# Tuning a nanobody against a Francisella LysR substrate binding domain

A lysine near the end of a helix was the landmark of this site, with a glutamate and a tryptophan from the starting nanobody both resting against it. It belonged to the LysR substrate binding domain protein of Francisella tularensis subsp. holarctica, and the same helix also presented two acidic residues and two isoleucines.

Target sequence: MDSDYDLVIRMGNLVDSNLIVSPLRTVATKYVASHDFIQKHGQVTNPRQLENLPLIYGSVKRWSLISNKDKYTLHIHNNGIHVTSGRVMKQAALAGLGITRLVDIYVESDIKNGNLVEVLSDYTETTPLSIISLPVKYQLKRINSLIKYLKQHFNELYLEML

Starting nanobody (VHH, 121 residues): QVQLVESGGGLVQAGGSLRLSCAASGFSISEWVMWWYRQAPGKEREWVAAINTNGSRTWYADSVKGRFTISRDNAKNTVYLQMNSLKPEDTAVYYCNVRISSSGKPSYQYWGQGTQVTVSA

Predicted complex (target, then binder):
Amino acid sequence: MDSDYDLVIRMGNLVDSNLIVSPLRTVATKYVASHDFIQKHGQVTNPRQLENLPLIYGSVKRWSLISNKDKYTLHIHNNGIHVTSGRVMKQAALAGLGITRLVDIYVESDIKNGNLVEVLSDYTETTPLSIISLPVKYQLKRINSLIKYLKQHFNELYLEML
Amino acid sequence: QVQLVESGGGLVQAGGSLRLSCAASGFSISEWVMWWYRQAPGKEREWVAAINTNGSRTWYADSVKGRFTISRDNAKNTVYLQMNSLKPEDTAVYYCNVRISSSGKPSYQYWGQGTQVTVSA
């Protein structure tokens, strides 16, 4: 944990017993493209197809695709559009520029309304999000109140920070 | 309980028409994109058509574009596939499909049992 921060939000299971873990929610990491992309490039049913399709990626260049029956690791080597934010990744996918990997908070309304199509849904990963604090910081009334506020309003705040 | 029931399949000669129906229950189709797929003997299931929640946008596979029309009647909770100018290669079991997603969970696909369409030369 960076000692300059009072709170950190992190994905994944944490094992450090020296920190206070305050659960926020579970997120699902989904693979999406536009209908126009799928119509042009065909259905995406096997993760190995990603090797030969346009991709939109951020800081995560190693995509681990695991299902009940299959496991595949994709290593992205500049074969696509590299961007710095989930909002830009979503907009590029909406424009039909490629397949992207995003947590569901970014894309669930676009999937529901049909502007984005989920592919490889058997390979969806679910991951806990948590607020992390030092015990001394957690005892502070203002920090504890902020944690409660974040837990209540996370989806709204996350989408606004985009 | 989400359920999709296809009907309207049958035997038809090449050049003919059929209209498939998909009656949904246990959810409202007005909230979701609805899909048609098909599976020919010995082949993988393939996408055929999709329609957004209010029907303002439709999408088709190249192999059926111009011949097939997807439509929906949200009041009847039913989706249709009008199939015209049928060809022997359209012979398949046709499936209705919905993809229901929930926040923080994997999406789940629901399939009907399918309806057989057979197009003779």

Every structure and outcome here reflects a prediction model's view of the interface, with nothing measured in a lab. Numbering is sequential along each chain rather than by an antibody scheme, and residues are the nanobody's unless marked as the target's. Each round made two replacements in the parent sequence, meaning the best design up to that point.

## Round 1: S101T/S103D

In CDR3, Ser101 only grazed target Lys30, while Ser103 hydrogen-bonded to target Arg25 and Glu108. Applied to the parent sequence, S101T/S103D was predicted to disfavor binding and was dropped.

Thr101 packed against target Glu108 and hydrogen-bonded to it, but Asp103 put a negative charge beside that same carboxylate. Repulsion probably outweighed the new contact.

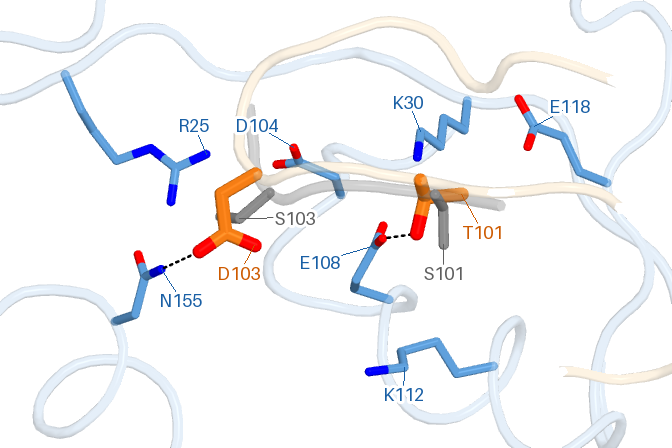
S101T and S103D near target Arg25, Lys30 and Glu108, with old side chains in gray, new ones in orange and target residues in blue. Each close-up shows one of several predicted models, with close polar atoms joined by dashes; only those that persist from model to model count as bonds in the text.

## Round 2: V33I/T53S

Val33 in CDR1 lay loosely along the target from Ile111 to Gly114, and Thr53 in CDR2 brushed target Lys112. In the prediction, V33I/T53S seemed to help, and both replacements were kept.

Ile33 made a backbone-to-backbone hydrogen bond with target Lys112 and rested on target Gly114. Ser53 made the same kind of bond with target Asn113 and packed against it, while framework Trp47 reached target His35. The new side chains may have let the two main chains settle closer together.

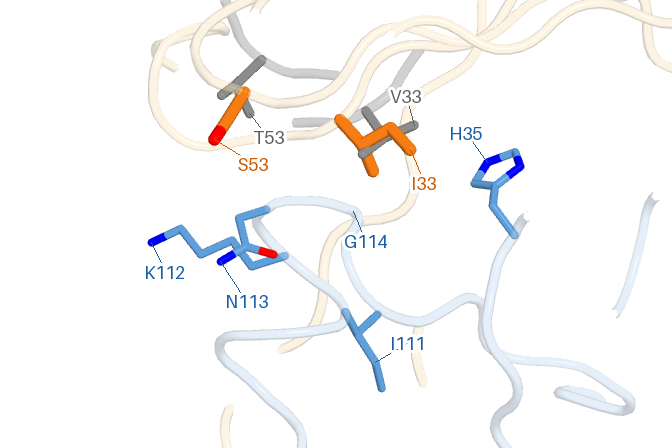
V33I and T53S beside target Ile111, Lys112, Asn113 and Gly114.

## Round 3: W32Y/S103L

Trp32 in CDR1 leaned on target Lys112, and Ser103 still hydrogen-bonded to target Arg25 and Glu108. With W32Y/S103L, modelled binding improved over the parent sequence, so the pair was carried forward.

Tyr32 stayed on the lysine, and Leu103 packed against target Asp104, Ile105 and Glu108. Ile33 also gained contact with target Asn113, and Ser101 a hydrogen bond to target Glu108. Even acidic side chains have nonpolar carbons, and with the neighboring isoleucine these plausibly offered leucine a good surface, though the tyrosine may have contributed too.

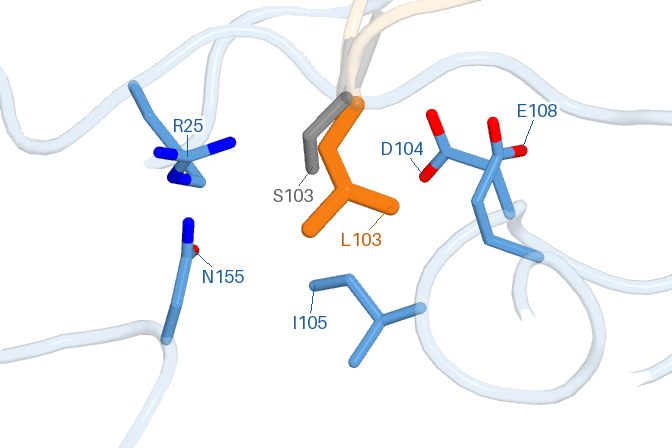
S103L among target Arg25, Asp104, Ile105 and Glu108.

## Round 4: Y32W/S102D

Tyr32 sat against target Lys112, and Ser102 in CDR3 scarcely reached target Asp104 and Glu108. Applied to this binder, Y32W/S102D was predicted to be detrimental to binding, and the parent sequence stood.

Trp32 still met the lysine, and Asp102 remained at the fringe. Pro106 gained contact with target Thr126, while Ile33 lost target Asn113. Either the added charge near two acids or the bulkier ring could have been responsible.

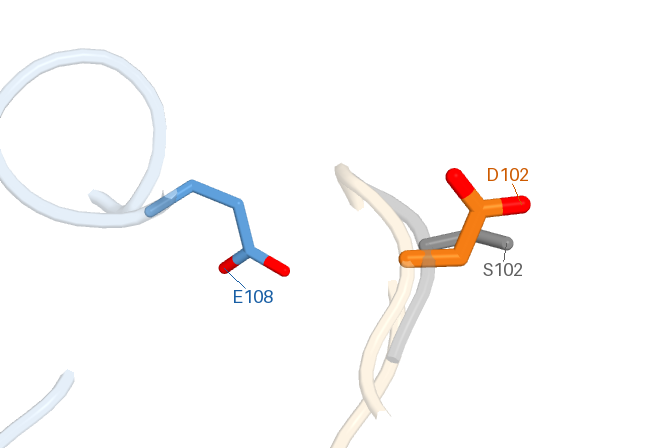
S102D with target Glu108.

## Round 5: E31A/I33Y

Glu31 in CDR1 now only skimmed target Lys112 and Asn113. Ile33 held its backbone bond to target Lys112 and lay against target Asn113 and Gly114. The E31A/I33Y variant was expected to bind far less tightly than the parent sequence and was discarded.

No reliable pose emerged, so there were no new contacts to inspect. A tyrosine may have been too large where the main chains met.

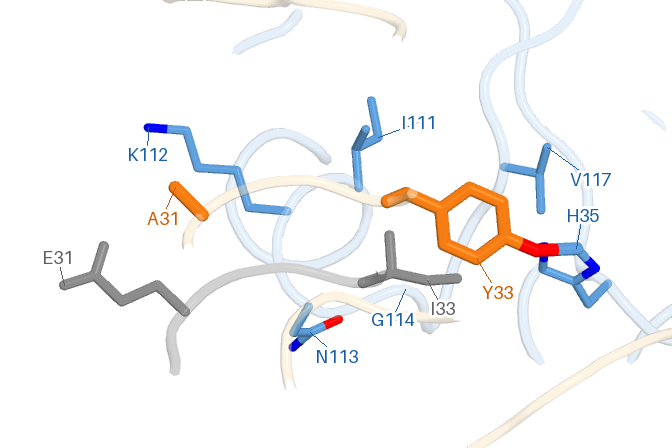
E31A and I33Y near target Lys112, Asn113 and Gly114.

## Round 6: N52K/S101I

Asn52 in CDR2 made marginal contact with target Asn113, and Ser101 hydrogen-bonded to target Glu108. Applied to the parent sequence, N52K/S101I favored binding in the model, and both replacements were adopted.

Lys52 hydrogen-bonded to target Asn115, and Ile101 packed against target Glu108, Ile111 and Lys112, although Ala50 lost contact with target His35. Longer reach at 52 and nonpolar coverage of the helix at 101 were both plausible gains, and their shares could not be separated.

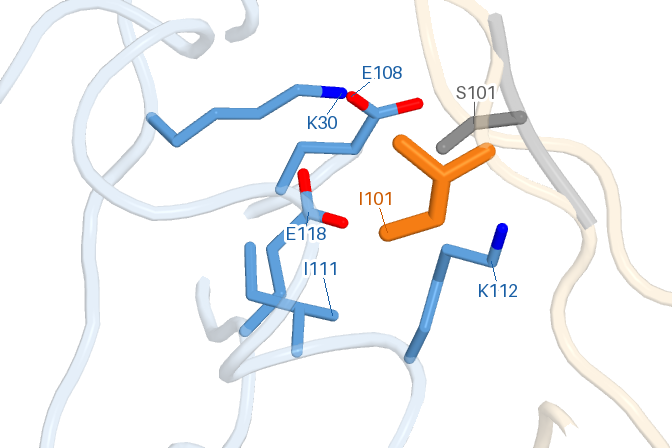
S101I beside target Glu108, Ile111 and Lys112.

## Round 7: Y32M/G104L

Tyr32 rested on target Lys112, and Gly104 in CDR3 hydrogen-bonded through its backbone to target Asp104. The Y32M/G104L change seemed to hurt predicted binding badly and was not kept.

The nanobody could not be placed with confidence. Glycine fits tight spaces and allows backbone angles that other residues resist, so leucine may have distorted the loop.

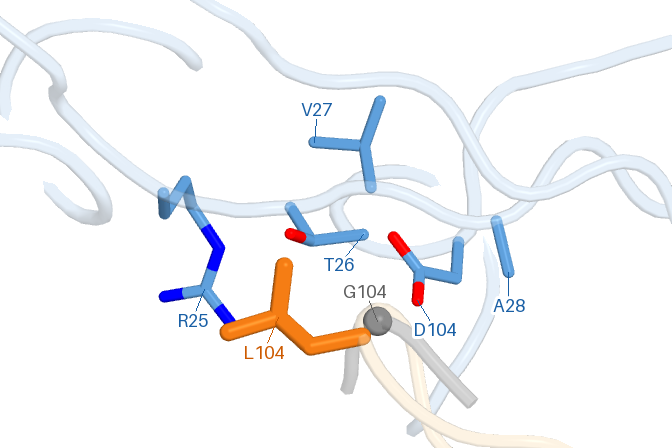
G104L laid onto the earlier design's pose, near target Thr26, Val27, Ala28 and Asp104.

## Round 8: Y32F/G104A

The same two residues, Tyr32 on target Lys112 and Gly104 bonded to target Asp104, became phenylalanine and alanine. With Y32F/G104A, computed binding deteriorated sharply versus the parent sequence, which was retained.

Phe32 kept the lysine contact, and Ala104 kept the backbone bond while touching target Thr26. Glu31 gained packing against target Lys112 as Ile101 lost it. These modest shifts did not explain so large a drop, though loop strain or the missing hydroxyl might have.

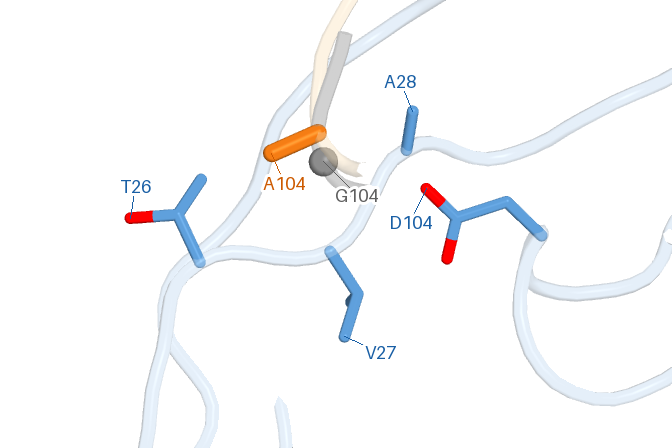
G104A beside target Thr26, Val27, Ala28 and Asp104.

## Round 9: Y32L/L103K

Tyr32 contacted target Lys112, while Leu103 lay across target Arg25, Asp104, Ile105 and Glu108. In this binder, Y32L/L103K was predicted to be detrimental to binding and was set aside.

Leu32 still met the lysine, Lys103 formed a salt bridge with target Glu108, and Pro106 gained target Thr126. However, Glu31 lost a salt bridge to target Lys112 that it had in the parent sequence. Exposed ion pairs compete with water, so the new one may not have repaid the loss of leucine's packing.

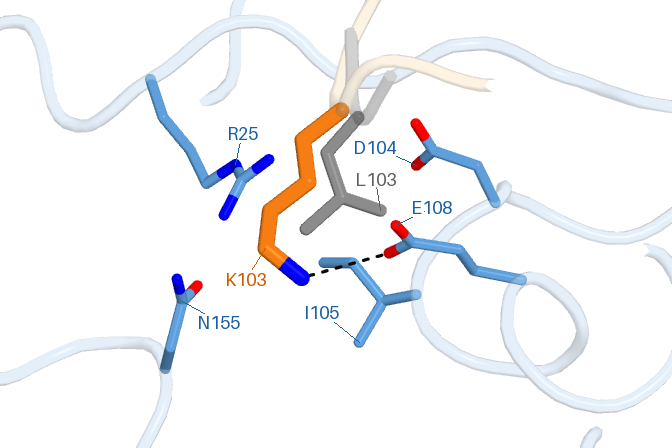
L103K among target Arg25, Asp104, Ile105 and Glu108.

## Round 10: W59N/G104D

Trp59 in CDR2 packed against target His35 and hydrogen-bonded to target Asp36, and Gly104 had its backbone bond to target Asp104. The W59N/G104D variant was expected to bind much less tightly than the parent sequence and was rejected.

The model found no convincing arrangement. Asparagine lacks tryptophan's broad ring, and the new aspartate would probably have faced target Asp104, so either replacement could have done the damage.

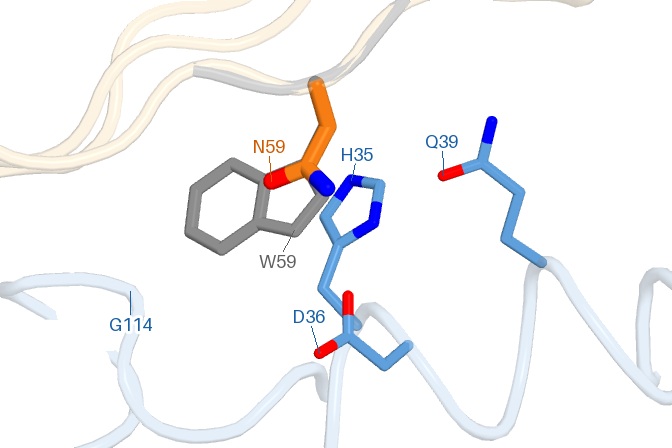
W59N laid onto the earlier design's pose, near target His35, Asp36 and Gln39.

## Round 11: Y32E/K52F

Tyr32 lay on target Lys112, and Lys52 hydrogen-bonded to target Asn115. Applied to the parent sequence, Y32E/K52F strongly disfavored predicted binding and went no further.

There was no trustworthy pose. A phenylalanine side chain could not have supplied the hydrogen bond, and glutamate may have been a poor substitute for a ring despite the nearby positive charge.

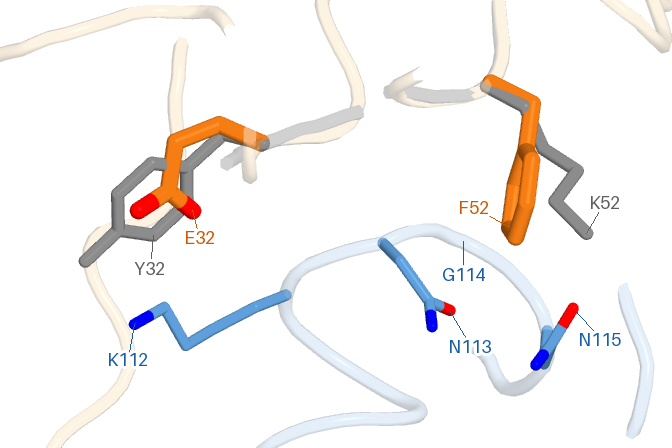
Y32E and K52F laid onto the earlier design's pose, near target Lys112, Asn113 and Asn115.

## Round 12: K52N/G104L

Lys52 bonded to target Asn115, and the Gly104 backbone to target Asp104. In the model, K52N/G104L seemed to hurt severely, leaving the parent sequence unchanged.

Again the pose was uncertain. Asn52 had been compatible with a docked complex in earlier designs, which made Leu104 the likelier cause.

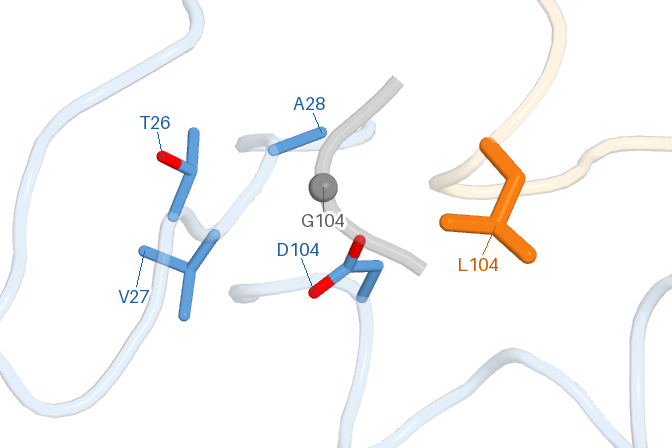
G104L laid onto the earlier design's pose, beside target Thr26, Ala28 and Asp104.

## Round 13: S53L/L103S

Ser53 packed against target Asn113 and shared a backbone bond with it, while Leu103 covered the patch around target Ile105. With S53L/L103S, modelled binding fell far below that of the parent sequence, and neither replacement was kept.

Leu53 still touched the asparagine but lacked the backbone bond, and Ser103 hydrogen-bonded to target Glu108. Ile33 lost target Asn113 and Lys105 lost its backbone bond to target Lys30, although Pro106 gained target Thr126. Extra bulk at 53 and reduced packing at 103 may both have mattered.

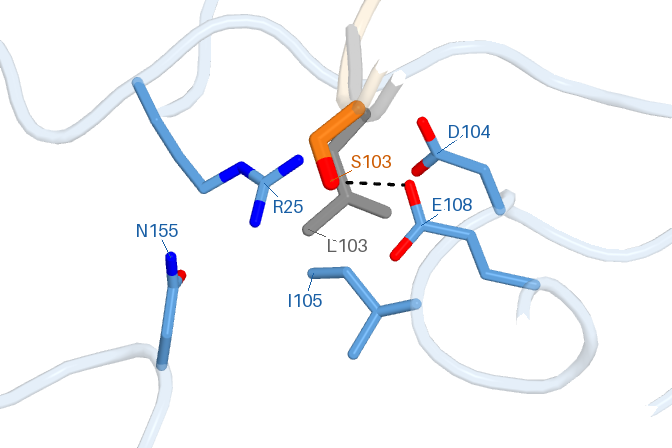
L103S among target Arg25, Asp104, Ile105 and Glu108.

## Round 14: L103S/G104Y

Leu103 lay across target Arg25, Asp104, Ile105 and Glu108, next to the bond between Gly104 and target Asp104. Applied to this binder, L103S/G104Y was predicted to be highly detrimental to binding and was dropped.

Ser103 hydrogen-bonded to target Arg25 and Glu108, but Tyr104 made only glancing contacts. The backbone bonds from positions 104 and 105 both disappeared, suggesting that the loop no longer seated properly.

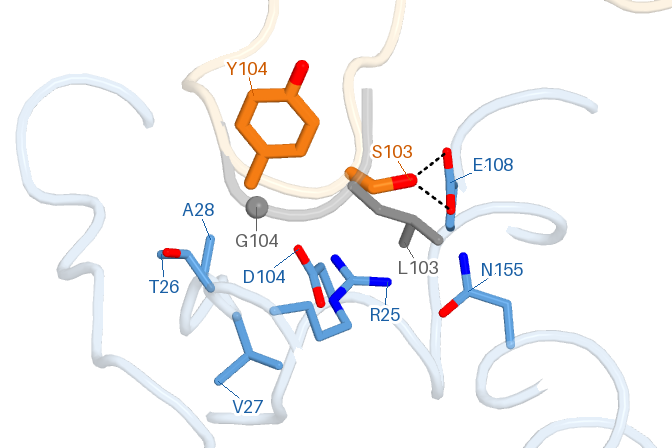
L103S and G104Y near target Arg25, Thr26, Asp104 and Glu108.

## Round 15: Y32F/I33R

Tyr32 packed against target Lys112, while Ile33 bonded to that residue's backbone and touched target Asn113 and Gly114. The Y32F/I33R variant was expected to bind far more weakly than the parent sequence and was discarded.

No dependable complex was obtained. As with tyrosine earlier, a large residue at 33 may have crowded the helix end, this time also adding positive charge near the target's lysine.

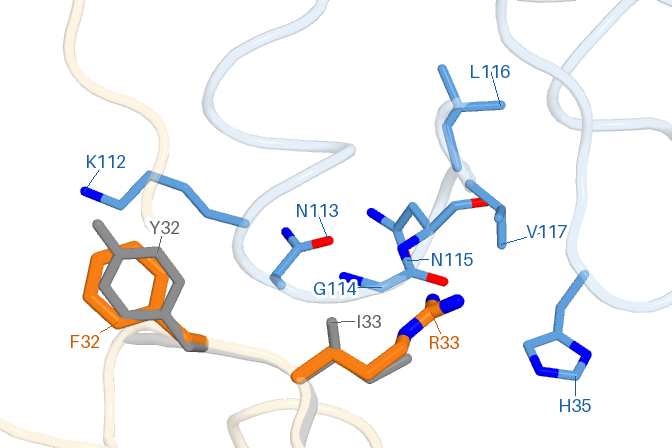
Y32F and I33R laid onto the earlier design's pose, near target Lys112, Asn113 and Gly114.

## Round 16: K52N/G104Y

Lys52 reached target Asn115, and Gly104 held its bond to target Asp104. Applied to the parent sequence, K52N/G104Y heavily disfavored computed binding and was not adopted.

Asn52 only brushed target Asn113. Tyr104 kept the backbone bond, packed against target Arg25 and Ile105, and hydrogen-bonded to target Asn155. Meanwhile Leu103 lost target Arg25, Lys105 lost target Lys30, and Pro106 lost target Thr124. The ring apparently gained its contacts at its neighbors' expense.

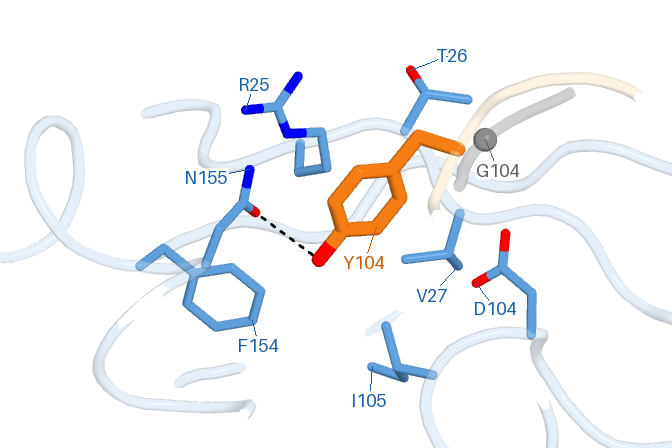
G104Y among target Arg25, Asp104, Ile105 and Asn155.

## Round 17: W35L/S53Q

Trp35 in CDR1 packed against target His35 and Val117, and Ser53 was backbone-bonded to target Asn113. The W35L/S53Q change seemed to hurt predicted binding greatly, so the parent sequence stayed.

Leu35 hardly reached target His35. Gln53 touched target Asn113 without the backbone bond, and Ile33 lost its contact with that residue. The same pattern had appeared with Leu53, suggesting limited room there, though losing the tryptophan could have been just as costly.

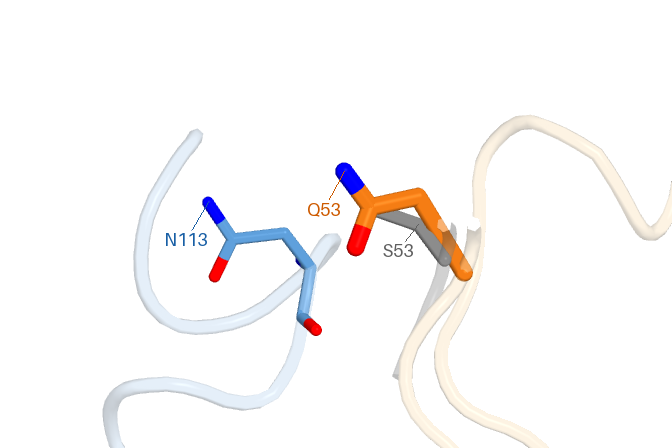
S53Q beside target Asn113.

## Round 18: G104K/K105Y

In CDR3, Gly104 and Lys105 made backbone hydrogen bonds to target Asp104 and Lys30, respectively. With G104K/K105Y, predicted binding deteriorated steeply versus the parent sequence, and the pair was rejected.

The model settled on no clear pose. Any attraction between the new lysine and target Asp104 was apparently insufficient, which fitted a need for glycine, although Tyr105 could not be ruled out as a cause.

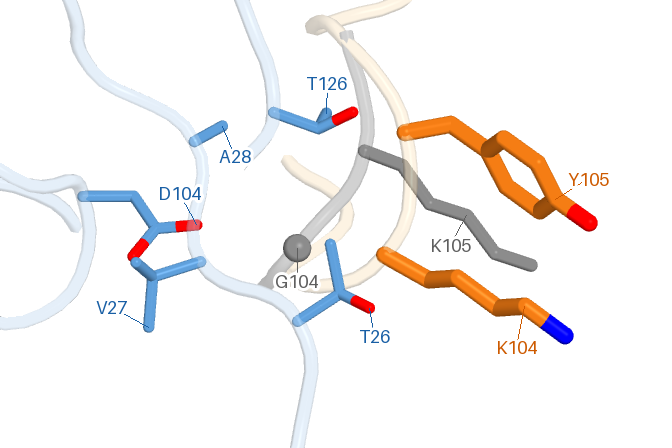
G104K and K105Y near target Thr26, Ala28, Asp104 and Thr126.

## The resulting design

The best design was the one from round 6, carrying W32Y/V33I/N52K/T53S/S101I/S103L. It was predicted to bind far better than the starting nanobody, and its interface was modelled with confidence.

Final sequence: QVQLVESGGGLVQAGGSLRLSCAASGFSISEYIMWWYRQAPGKEREWVAAIKSNGSRTWYADSVKGRFTISRDNAKNTVYLQMNSLKPEDTAVYYCNVRIISLGKPSYQYWGQGTQVTVSA

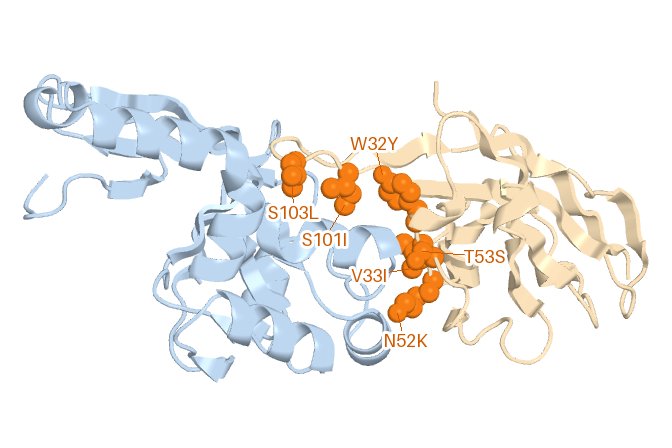
The whole final complex, with the target in pale blue, the binder in pale orange and side chains that differ from the start as orange spheres.

## What this target wants from a binder

The predictions favored nonpolar packing along the target helix from Asp104 to Lys112, supplied by Ile101 and Leu103. At the helix end, they favored Tyr32 against target Lys112 with Glu31 forming a salt bridge, a medium-sized Ile33 and a small Ser53 pairing with the target backbone, and a long hydrogen-bond donor, Lys52, reaching target Asn115.

Around target His35, the favored design kept the aromatic rings of Trp35, Trp47 and Trp59, supported by a salt bridge from Arg57 to target Asp36. In CDR3, it kept Gly104 and Lys105 with their backbone bonds.

The clearest thing to avoid was any side chain at binder position 104, since every variant with one fared far worse in the predictions. Also disfavored were variants with large residues at 33 or 53, smaller ones at 35 or 59, aspartate at 102, or a charged or small polar residue at 103. Replacements always came in pairs, so these preferences remain inferences, but overall the predictions favored close backbone fit and nonpolar coverage over adding charges to CDR3.